The target is a type IV pilus biogenesis protein from Salipiger marinus, possibly just one domain of it. The binder is a nanobody of 125 residues, numbered sequentially along its chain rather than by an antibody scheme.

Target sequence: MAQTGTPPQIAATATTQAPLPRSRPLLLGVFGRDQHRAALVLKKNGRTEAVGIGDMVDGAQVVAIDQNRIALARRGAAQWITLPN

Starting binder: QVQLVESGGGVVQPGRSLRLSCAASGSTSSIYETGWYRQAPGKQRELVASIWDQTGVINYADSVKGRFTISRDNSKNTMYLQMNSLKPEDTAVYYCYANAVVLDPSGRWELYKYWGQGTQVTVSS

Backbone model:
């Protein structure tokens, strides 16, 4: 199979478990370790994207990636977004 | 690279059960979502069930809710689809898939989908 970059849409209304938070961006997973991590995020436009430090997500810049959270910076303030449990 | 091998397909009568397995090997720590698609003759491939690794979210197609159950045995890197109350409409080739986060040679993080080769399920009298 050739590499494909089409991420699946999470259908929050179709799950039989407790629904995911509606807020966006939503952290879906963290991969890698130490200084070379990626965060998988569900964006406001419904698309899923893998991002690293320095990348933009929904108008904010990724400034840190921990094992279960990312920090997004907007206009002088940073906010941690944590994996939903 | 991720390799996926399905098993457990066969021919069964309506109302019976089958259990499909999907064994994963290779770079399995990069996988964020696994699940099953199916494709009946003359139809488009459709999502049947999925599991998201780090969030624990499970999704089912409406046509299989209450009849099919997806599960995982992490000690064996194996995902299962328990298919109960089978109907002729469930006749299809079932493919397991895995979505993964990969680092390409340019240093960019990308999403990639891996497929198994498929296993036939036939529900008929």
């Amino acid at each position: 199979m050739a590499q494909t970059g089409t991420p699946p849409q999470i259908a929050a209304t179709a799950t039989t478990q407790a629904p995911l938070p509606r807020s966006r961006p939503l952290l879906l997973g963290v991969f890698g370790r130490d200084q070379h991590r990626a965060a998988l995020v569900l964006k406001k436009n419904g698309r899923t994207e893998a991002v690293g430090i320095g990348d933009m997500v929904d108008g904010a810049q990724v400034v840190a990636i921990d094992q279960n959270r990312i920090a997004l910076a907007r206009r002088g303030a940073a906010q941690w977004i944590t994996l939903p449990n | 690279q991720v390799q996926l091998v399905e098993s457990g397909g066969g021919v069964v009568q309506p109302g019976r059960s089958l259990r499909l397995s999907c064994a994963a090997s290779g770079s399995t720590s990069s996988i964020y979502e696994t699940g099953w698609y199916r494709q009946a003759p003359g139809k488009q491939r459709e999502l049947v069930a999925s599991i998201w690794d780090q969030t624990g979210v499970i999704n089912y197609a409406d046509s299989v809710k209450g009849r099919f159950t997806i599960s995982r045995d992490n000690s064996k890197n194996t995902m299962y689809l328990q298919m109960n109350s089978l109907k002729p409409e469930d006749t299809a080739v079932y493919y397991c898939y895995a979505n993964a986060v990969v680092l390409d040679p340019s240093g960019r993080w990308e999403l990639y989908k891996y497929w198994g080769q498929g296993t036939q399920v036939t529900v008929s009298s």

The site combines strands, which carry target L28, F31 and L40, with neighbouring loops, which carry target T15, L20 and P84. The starting binder meets it mainly through its CDR2 and CDR3 loops, with Y32 contributing from CDR1. All complexes here are computer models, and all binding outcomes are predictions drawn from them, not measurements.

Each trial edits the baseline, meaning the best binder so far.

## Trial 1

Problem: Do V101L, W109Y and Y112F, all in CDR3, make the binder bind better?

Solution: No, predicted binding is worse. In the baseline, V101 rests on target F31, W109 lies against target R37 and A38, and Y112 grazes target M1. The edits are conservative, yet the variant cannot be placed reliably, and no single edit can be blamed.

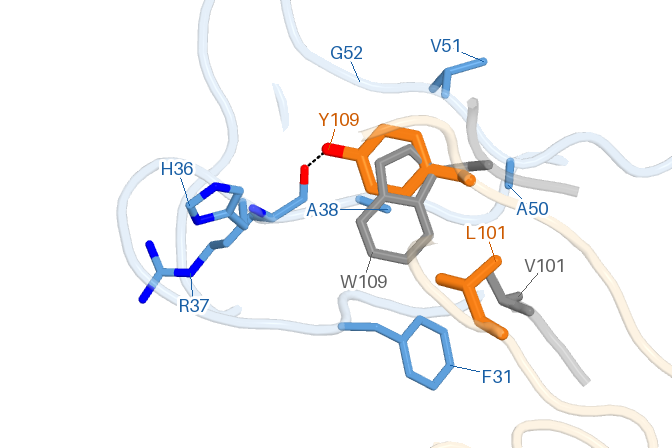
W109Y and V101L near target F31, R37 and A38, with old side chains gray, new ones orange and target residues blue. The close-ups each come from a single predicted structure, whose polar contacts are dashed; the text follows the consensus of the predictions, so the two can differ.

## Trial 2

Problem: Were CDR2 to carry Q54H, I58E and N59M, how would the binder fare?

Solution: Likely worse than the baseline. Q54 touches target G29 and L83 and hydrogen-bonds to the backbone of target V30, a bond that histidine may struggle to reproduce. I58 makes a backbone hydrogen bond to target T15, while N59 is peripheral. With the new pose uncertain, the cause stays open.

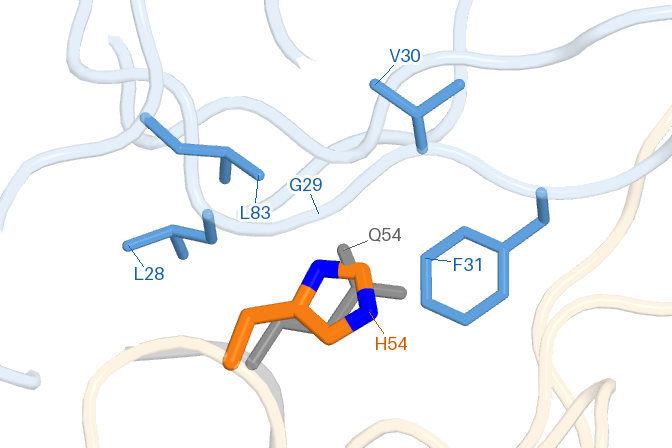
Q54H beside target G29, V30 and L83.

## Trial 3

Problem: How would S29G in CDR1 and I58F in CDR2 change engagement with the target?

Solution: They are predicted to weaken it. S29 only brushes target F31, and I58 bonds through its backbone, which phenylalanine shares. The old contacts explain little, and no dependable new ones emerge.

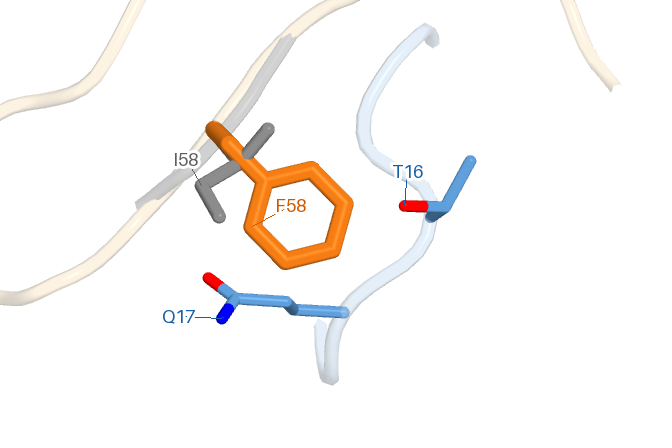
I58F near target T16 and Q17, with the variant laid onto the earlier pose.

## Trial 4

Problem: Does G56L, in CDR2, tend to improve or spoil binding?

Solution: It greatly improves predicted binding and joins the baseline. Glycine has no steady contact, whereas leucine just reaches target T16, and the pose shifts. So light a touch hardly explains the gain. Replacing flexible glycine may also restrict CDR2 to a more suitable shape.

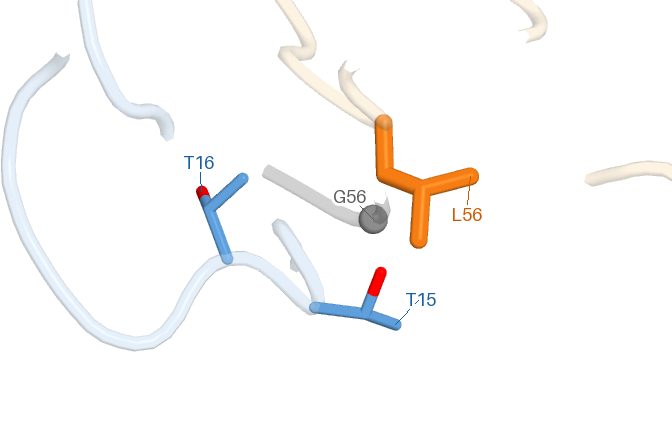
G56L beside target T15 and T16.

## Trial 5

Problem: How do S30P in CDR1, T55Q in CDR2 and L111N in CDR3 look for binding?

Solution: Poor: predicted binding falls steeply, and no clear pose remains. S30 grazes target F31, T55 nestles among target L20, L28 and P84, and L111 leans on target L40 and T48. Longer, more polar glutamine may suit the greasy surroundings of T55 badly, though the other edits could also be responsible.

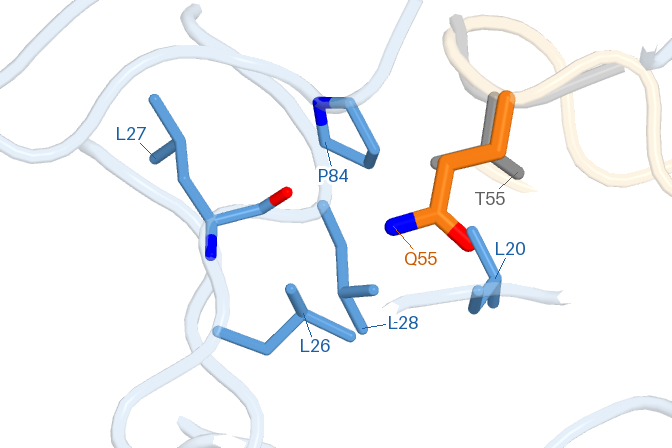
T55Q near target L20, L28 and P84, with the variant laid onto the earlier pose.

## Trial 6

Problem: What do S30G, V57I and L111P, one in each CDR, do to recognition?

Solution: Predicted recognition suffers badly, and the placement becomes uncertain. V57 rests on target L20, and isoleucine keeps its hydrophobic character. Proline at 111 removes a backbone NH and could distort CDR3 beside target L40 and T48, but that effect is not isolated.

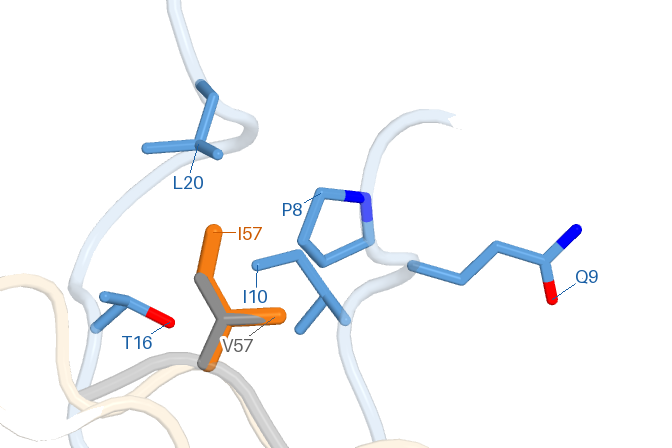
V57I near target T16 and L20, with the variant laid onto the earlier pose.

## Trial 7

Problem: Does I58T alone, in CDR2, make the binder bind better?

Solution: No, it is predicted to bind far worse. In the current pose, I58 sits against target A11. Smaller, more polar threonine may give up that hydrophobic contact without replacing it, although the modelled complex is too uncertain to tell.

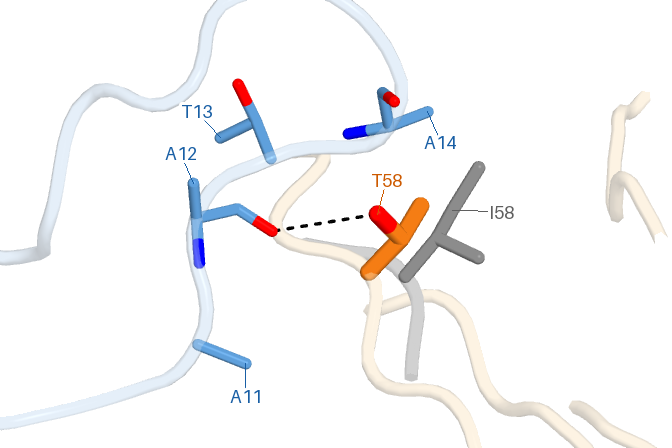
I58T beside target A11 to A14.

## Trial 8

Problem: With L56G and V57T in CDR2 and L111H in CDR3, how would the binder fare?

Solution: Likely far worse, with no trustworthy pose. L56G undoes the gain of trial 4, which may be explanation enough. The other edits also put more polar side chains where V57 meets target L20 and L111 meets target L40 and T48.

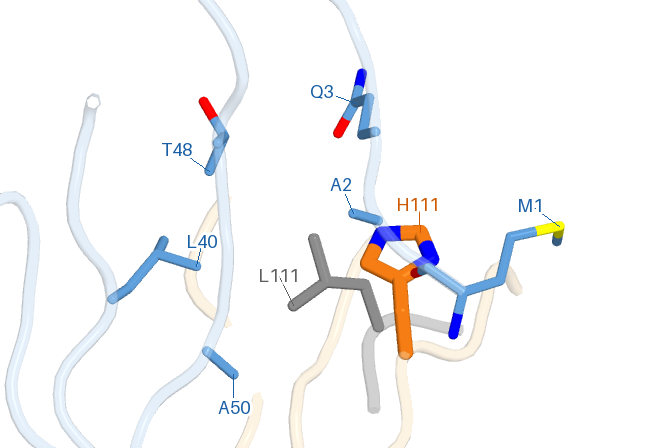
L111H near target L40 and T48, with the variant laid onto the earlier pose.

## Trial 9

Problem: How would Y32F, in CDR1, change engagement?

Solution: It sharply weakens predicted engagement and leaves the pose unresolved. Y32 lies against target F31 and L40, and phenylalanine keeps the ring. Only the hydroxyl goes, and no hydrogen bond to the target is seen for it, so the contacts do not explain the loss.

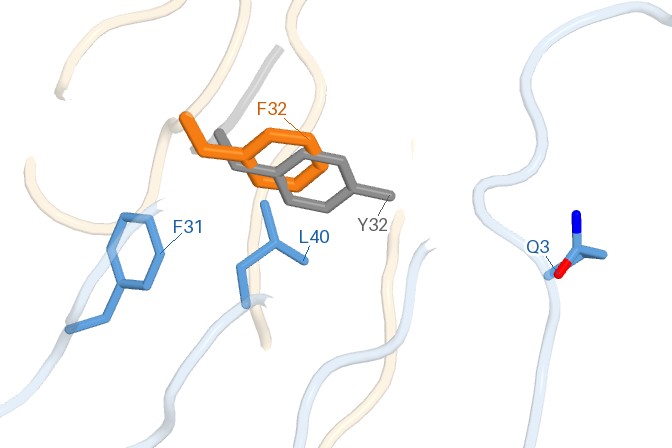
Y32F beside target F31 and L40.

## Trial 10

Problem: Do W52Y, V57Y and I58T together tend to improve or spoil binding?

Solution: They greatly improve predicted binding, and all three CDR2 edits enter the baseline. The pose shifts. Position 52 keeps target L28 and trades target P8 for L20. Where V57 reaches only target L20, Y57 also covers target P21, L26 and P84, a hydrophobic patch suited to a broad ring.

T58 leaves target A11 for Q17 and forms backbone hydrogen bonds with target A18 and L20, while L111 loosens its hold on target L40 and T48. Since I58T alone loses in trial 7, its effect seems to depend on its neighbours and the pose.

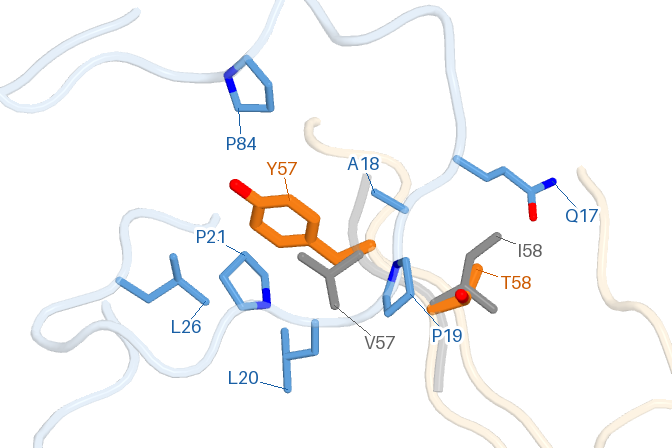
V57Y and I58T near target Q17 to P21, L26 and P84, with the old binder laid onto the new pose.

## Trial 11

Problem: How do Y32R in CDR1 and T55K in CDR2 look for binding?

Solution: Poor: predicted binding deteriorates greatly. R32 keeps target F31 and L40 but loses T48. K55 abandons target L28 and P84 and bonds to the backbone of target N85. As the pose shifts, Q54 loses its bond to target V30 and Y57 leaves target L26. New hydrogen bonds form, but they apparently cannot make up for these losses.

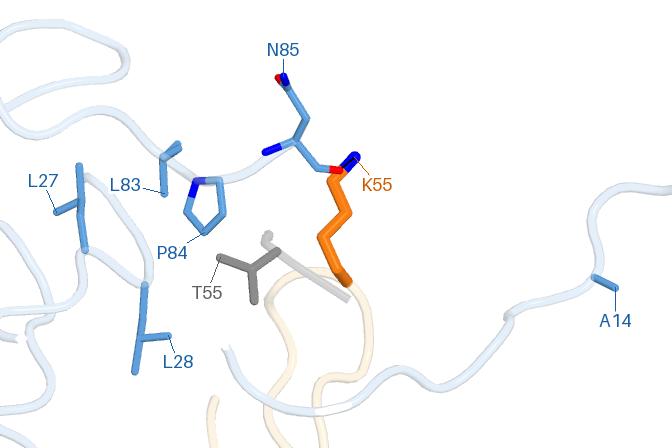
T55K near target L28, P84 and N85.

## Trial 12

Problem: What do Y32A in CDR1 and L111Q in CDR3 do to recognition?

Solution: Predicted recognition improves, and both edits are kept. A32 retains target F31 but releases L40 and T48. Q111 fits against that pair, which L111 only skims, and its amide can do what leucine's side chain cannot: it hydrogen-bonds to target T48, at both backbone and side chain. V101 also gains target L40. Removing the ring may make room for these contacts, so the edits share the credit.

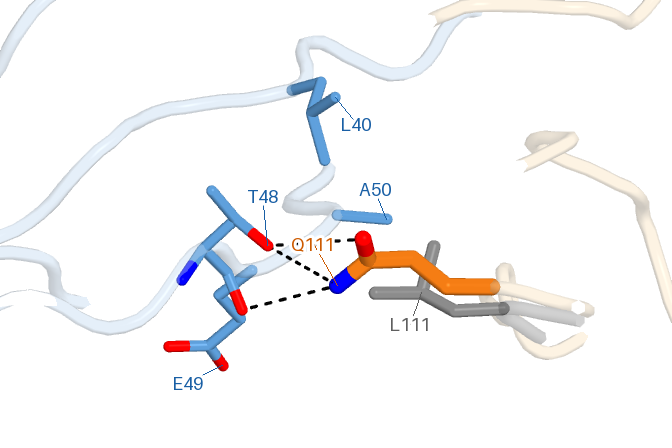
L111Q beside target L40 and T48.

## Trial 13

Problem: Does Y57V, a reversal in CDR2, make the binder bind better?

Solution: No, predicted binding is far worse. Valine keeps target L20 but loses P21, L26, L28 and P84. Nearby, Y52 slips off target L20 and L56 loses its backbone bond with target A18. This lone edit shows that Y57 matters, probably by both covering the patch and steadying its neighbours.

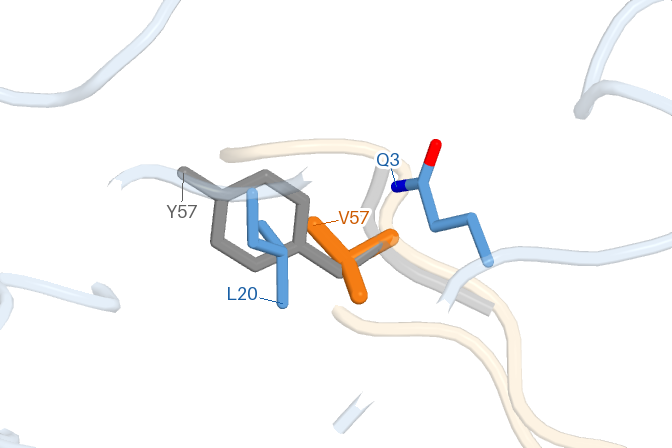
Y57V near target Q3 and L20, with the old binder laid onto the new pose.

## Trial 14

Problem: Were the binder to carry L56I in CDR2 and N99M in CDR3, how would it fare?

Solution: Likely far worse. L56 now runs along target A14 to Q17. Isoleucine keeps target T16 and the backbone bond with A18 but loses the rest of that stretch, perhaps because it branches closer to the backbone. M99 reaches target L40, where N99 has no steady contact, yet Y52 and Y57 each lose a partner. Either edit may contribute.

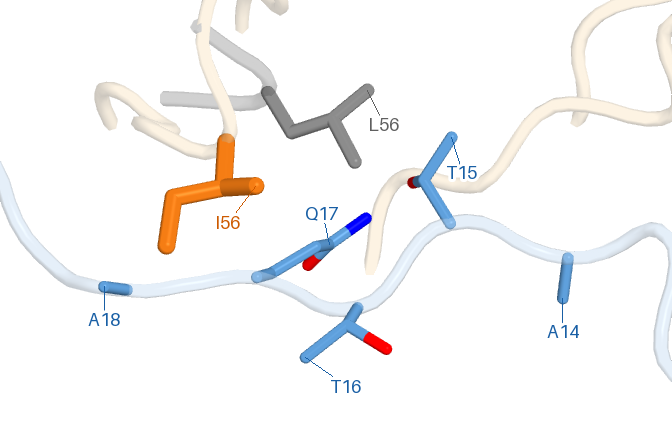
L56I along target A14 to A18.

## Trial 15

Problem: How would S27G in CDR1, with Y52H and Q54L in CDR2, change engagement?

Solution: Predicted engagement weakens greatly, and the binder finds no convincing placement. S27 has no lasting contact to lose. Histidine offers target L20 and L28 a smaller, more polar ring than Y52, and leucine lacks the amide with which Q54 can bond to target V30. Both are plausible costs.

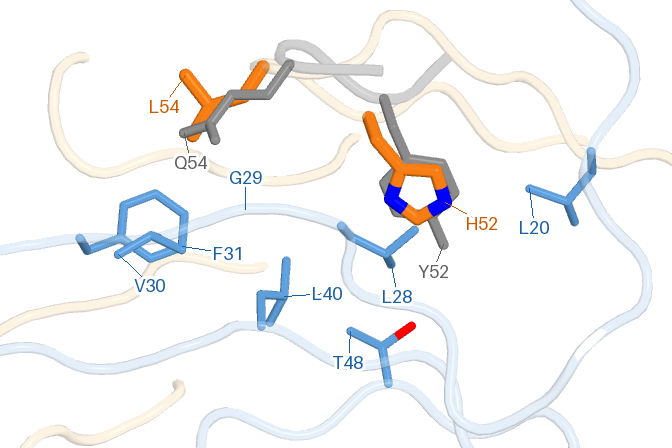
Q54L and Y52H near target L20, L28, G29 and V30.

## Trial 16

Problem: Does T58Y, in CDR2, tend to improve or spoil binding?

Solution: It seems to do neither in the prediction, so T58 stays. Tyrosine keeps target Q17 and the backbone bonds with target A18 and L20. It adds packing against target A18 and P19 but loses threonine's additional hydrogen bond to A18. These changes may cancel out.

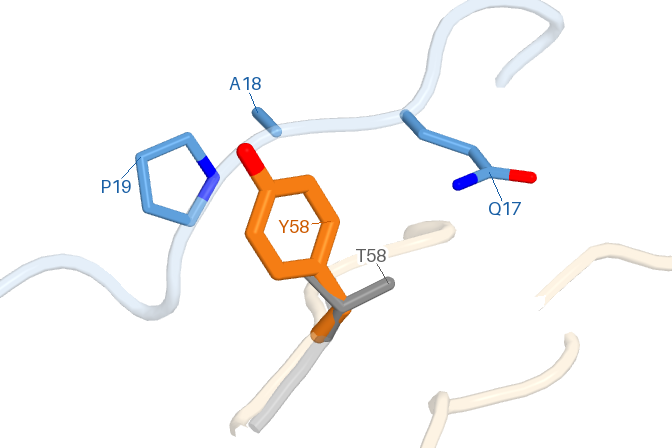
T58Y beside target Q17, A18 and P19.

## Trial 17

Problem: How do A32L in CDR1 and T58S in CDR2 look for binding?

Solution: Poor: predicted binding drops a long way. L32 adds target L40 to its contact with F31, but Q111 loses its packing against target T48, which suggests crowding. S58 gains a hydrogen bond to target Q17 but loses the backbone bond with target L20. The binder's L56 and framework I70 also let go of target Q17. The two edits' effects cannot be separated.

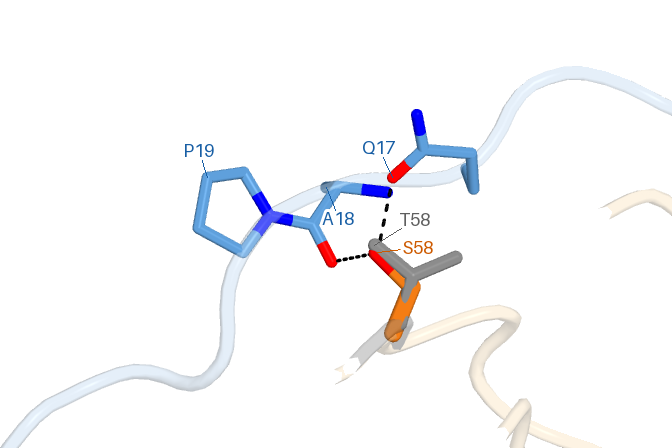
T58S beside target Q17, A18 and P19.

## Trial 18

Problem: What do A32V in CDR1 and Q54L in CDR2 do to recognition?

Solution: Predicted recognition suffers greatly. V32 trades target F31 for L40, which V101 loses. L54 keeps target G29 and gains target I10 and a backbone bond with A14, but gives up target L83 and the bond to V30. Scattered new contacts seem a poor exchange for established ones, though neither edit is tested alone.

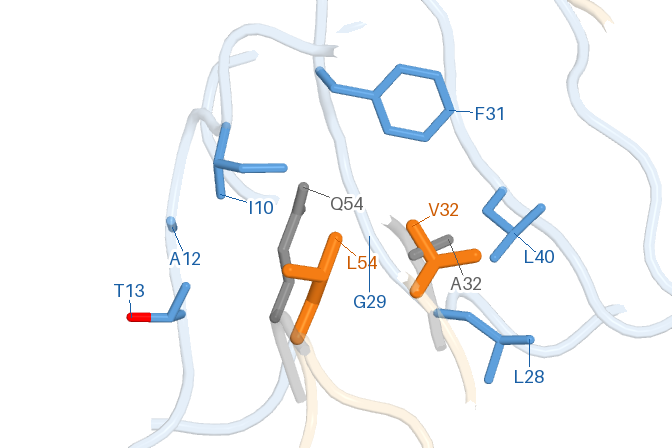
Q54L and A32V near target I10, G29, F31 and L40.

## What the target wants

The best design comes from trial 12 and carries Y32A, W52Y, G56L, V57Y, I58T and L111Q. It is predicted to bind far better than the start, with a confidently modelled interface.

Final binder: QVQLVESGGGVVQPGRSLRLSCAASGSTSSIAETGWYRQAPGKQRELVASIYDQTLYTNYADSVKGRFTISRDNSKNTMYLQMNSLKPEDTAVYYCYANAVVLDPSGRWEQYKYWGQGTQVTVSS

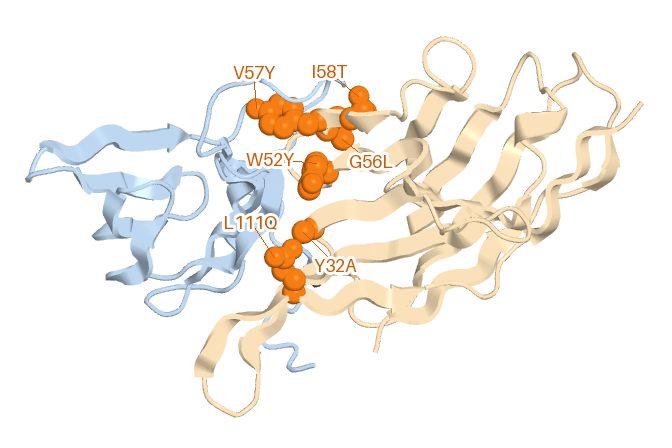
The whole final complex, with the target pale blue, the binder pale orange and side chains that differ from the start shown as orange spheres.

The predictions favor an interface carried by CDR2. Leucine at 56 and a broad aromatic tyrosine at 57 have the firmest support, since each is tested alone. L56 follows the target's A14 to Q17 loop, while Y57, helped by Y52 and compact T55, covers the hydrophobic patch around target L20, L28 and P84. Q54 supplies a polar group for the backbone of target V30. Position 58 accepts threonine or tyrosine, both of which preserve backbone pairing with target A18 and L20.

Around target F31 and L40, the predictions favor small A32 paired with Q111, which hydrogen-bonds to target T48. V101 adds hydrophobic contact there, and W109 lies over target G32 and H36 to A38.

Above all, they disfavor glycine at 56 and valine at 57. With less certainty, because these edits come in groups, they also disfavor removing the amide at 54, placing long polar side chains at 55, and enlarging A32 once Q111 is present.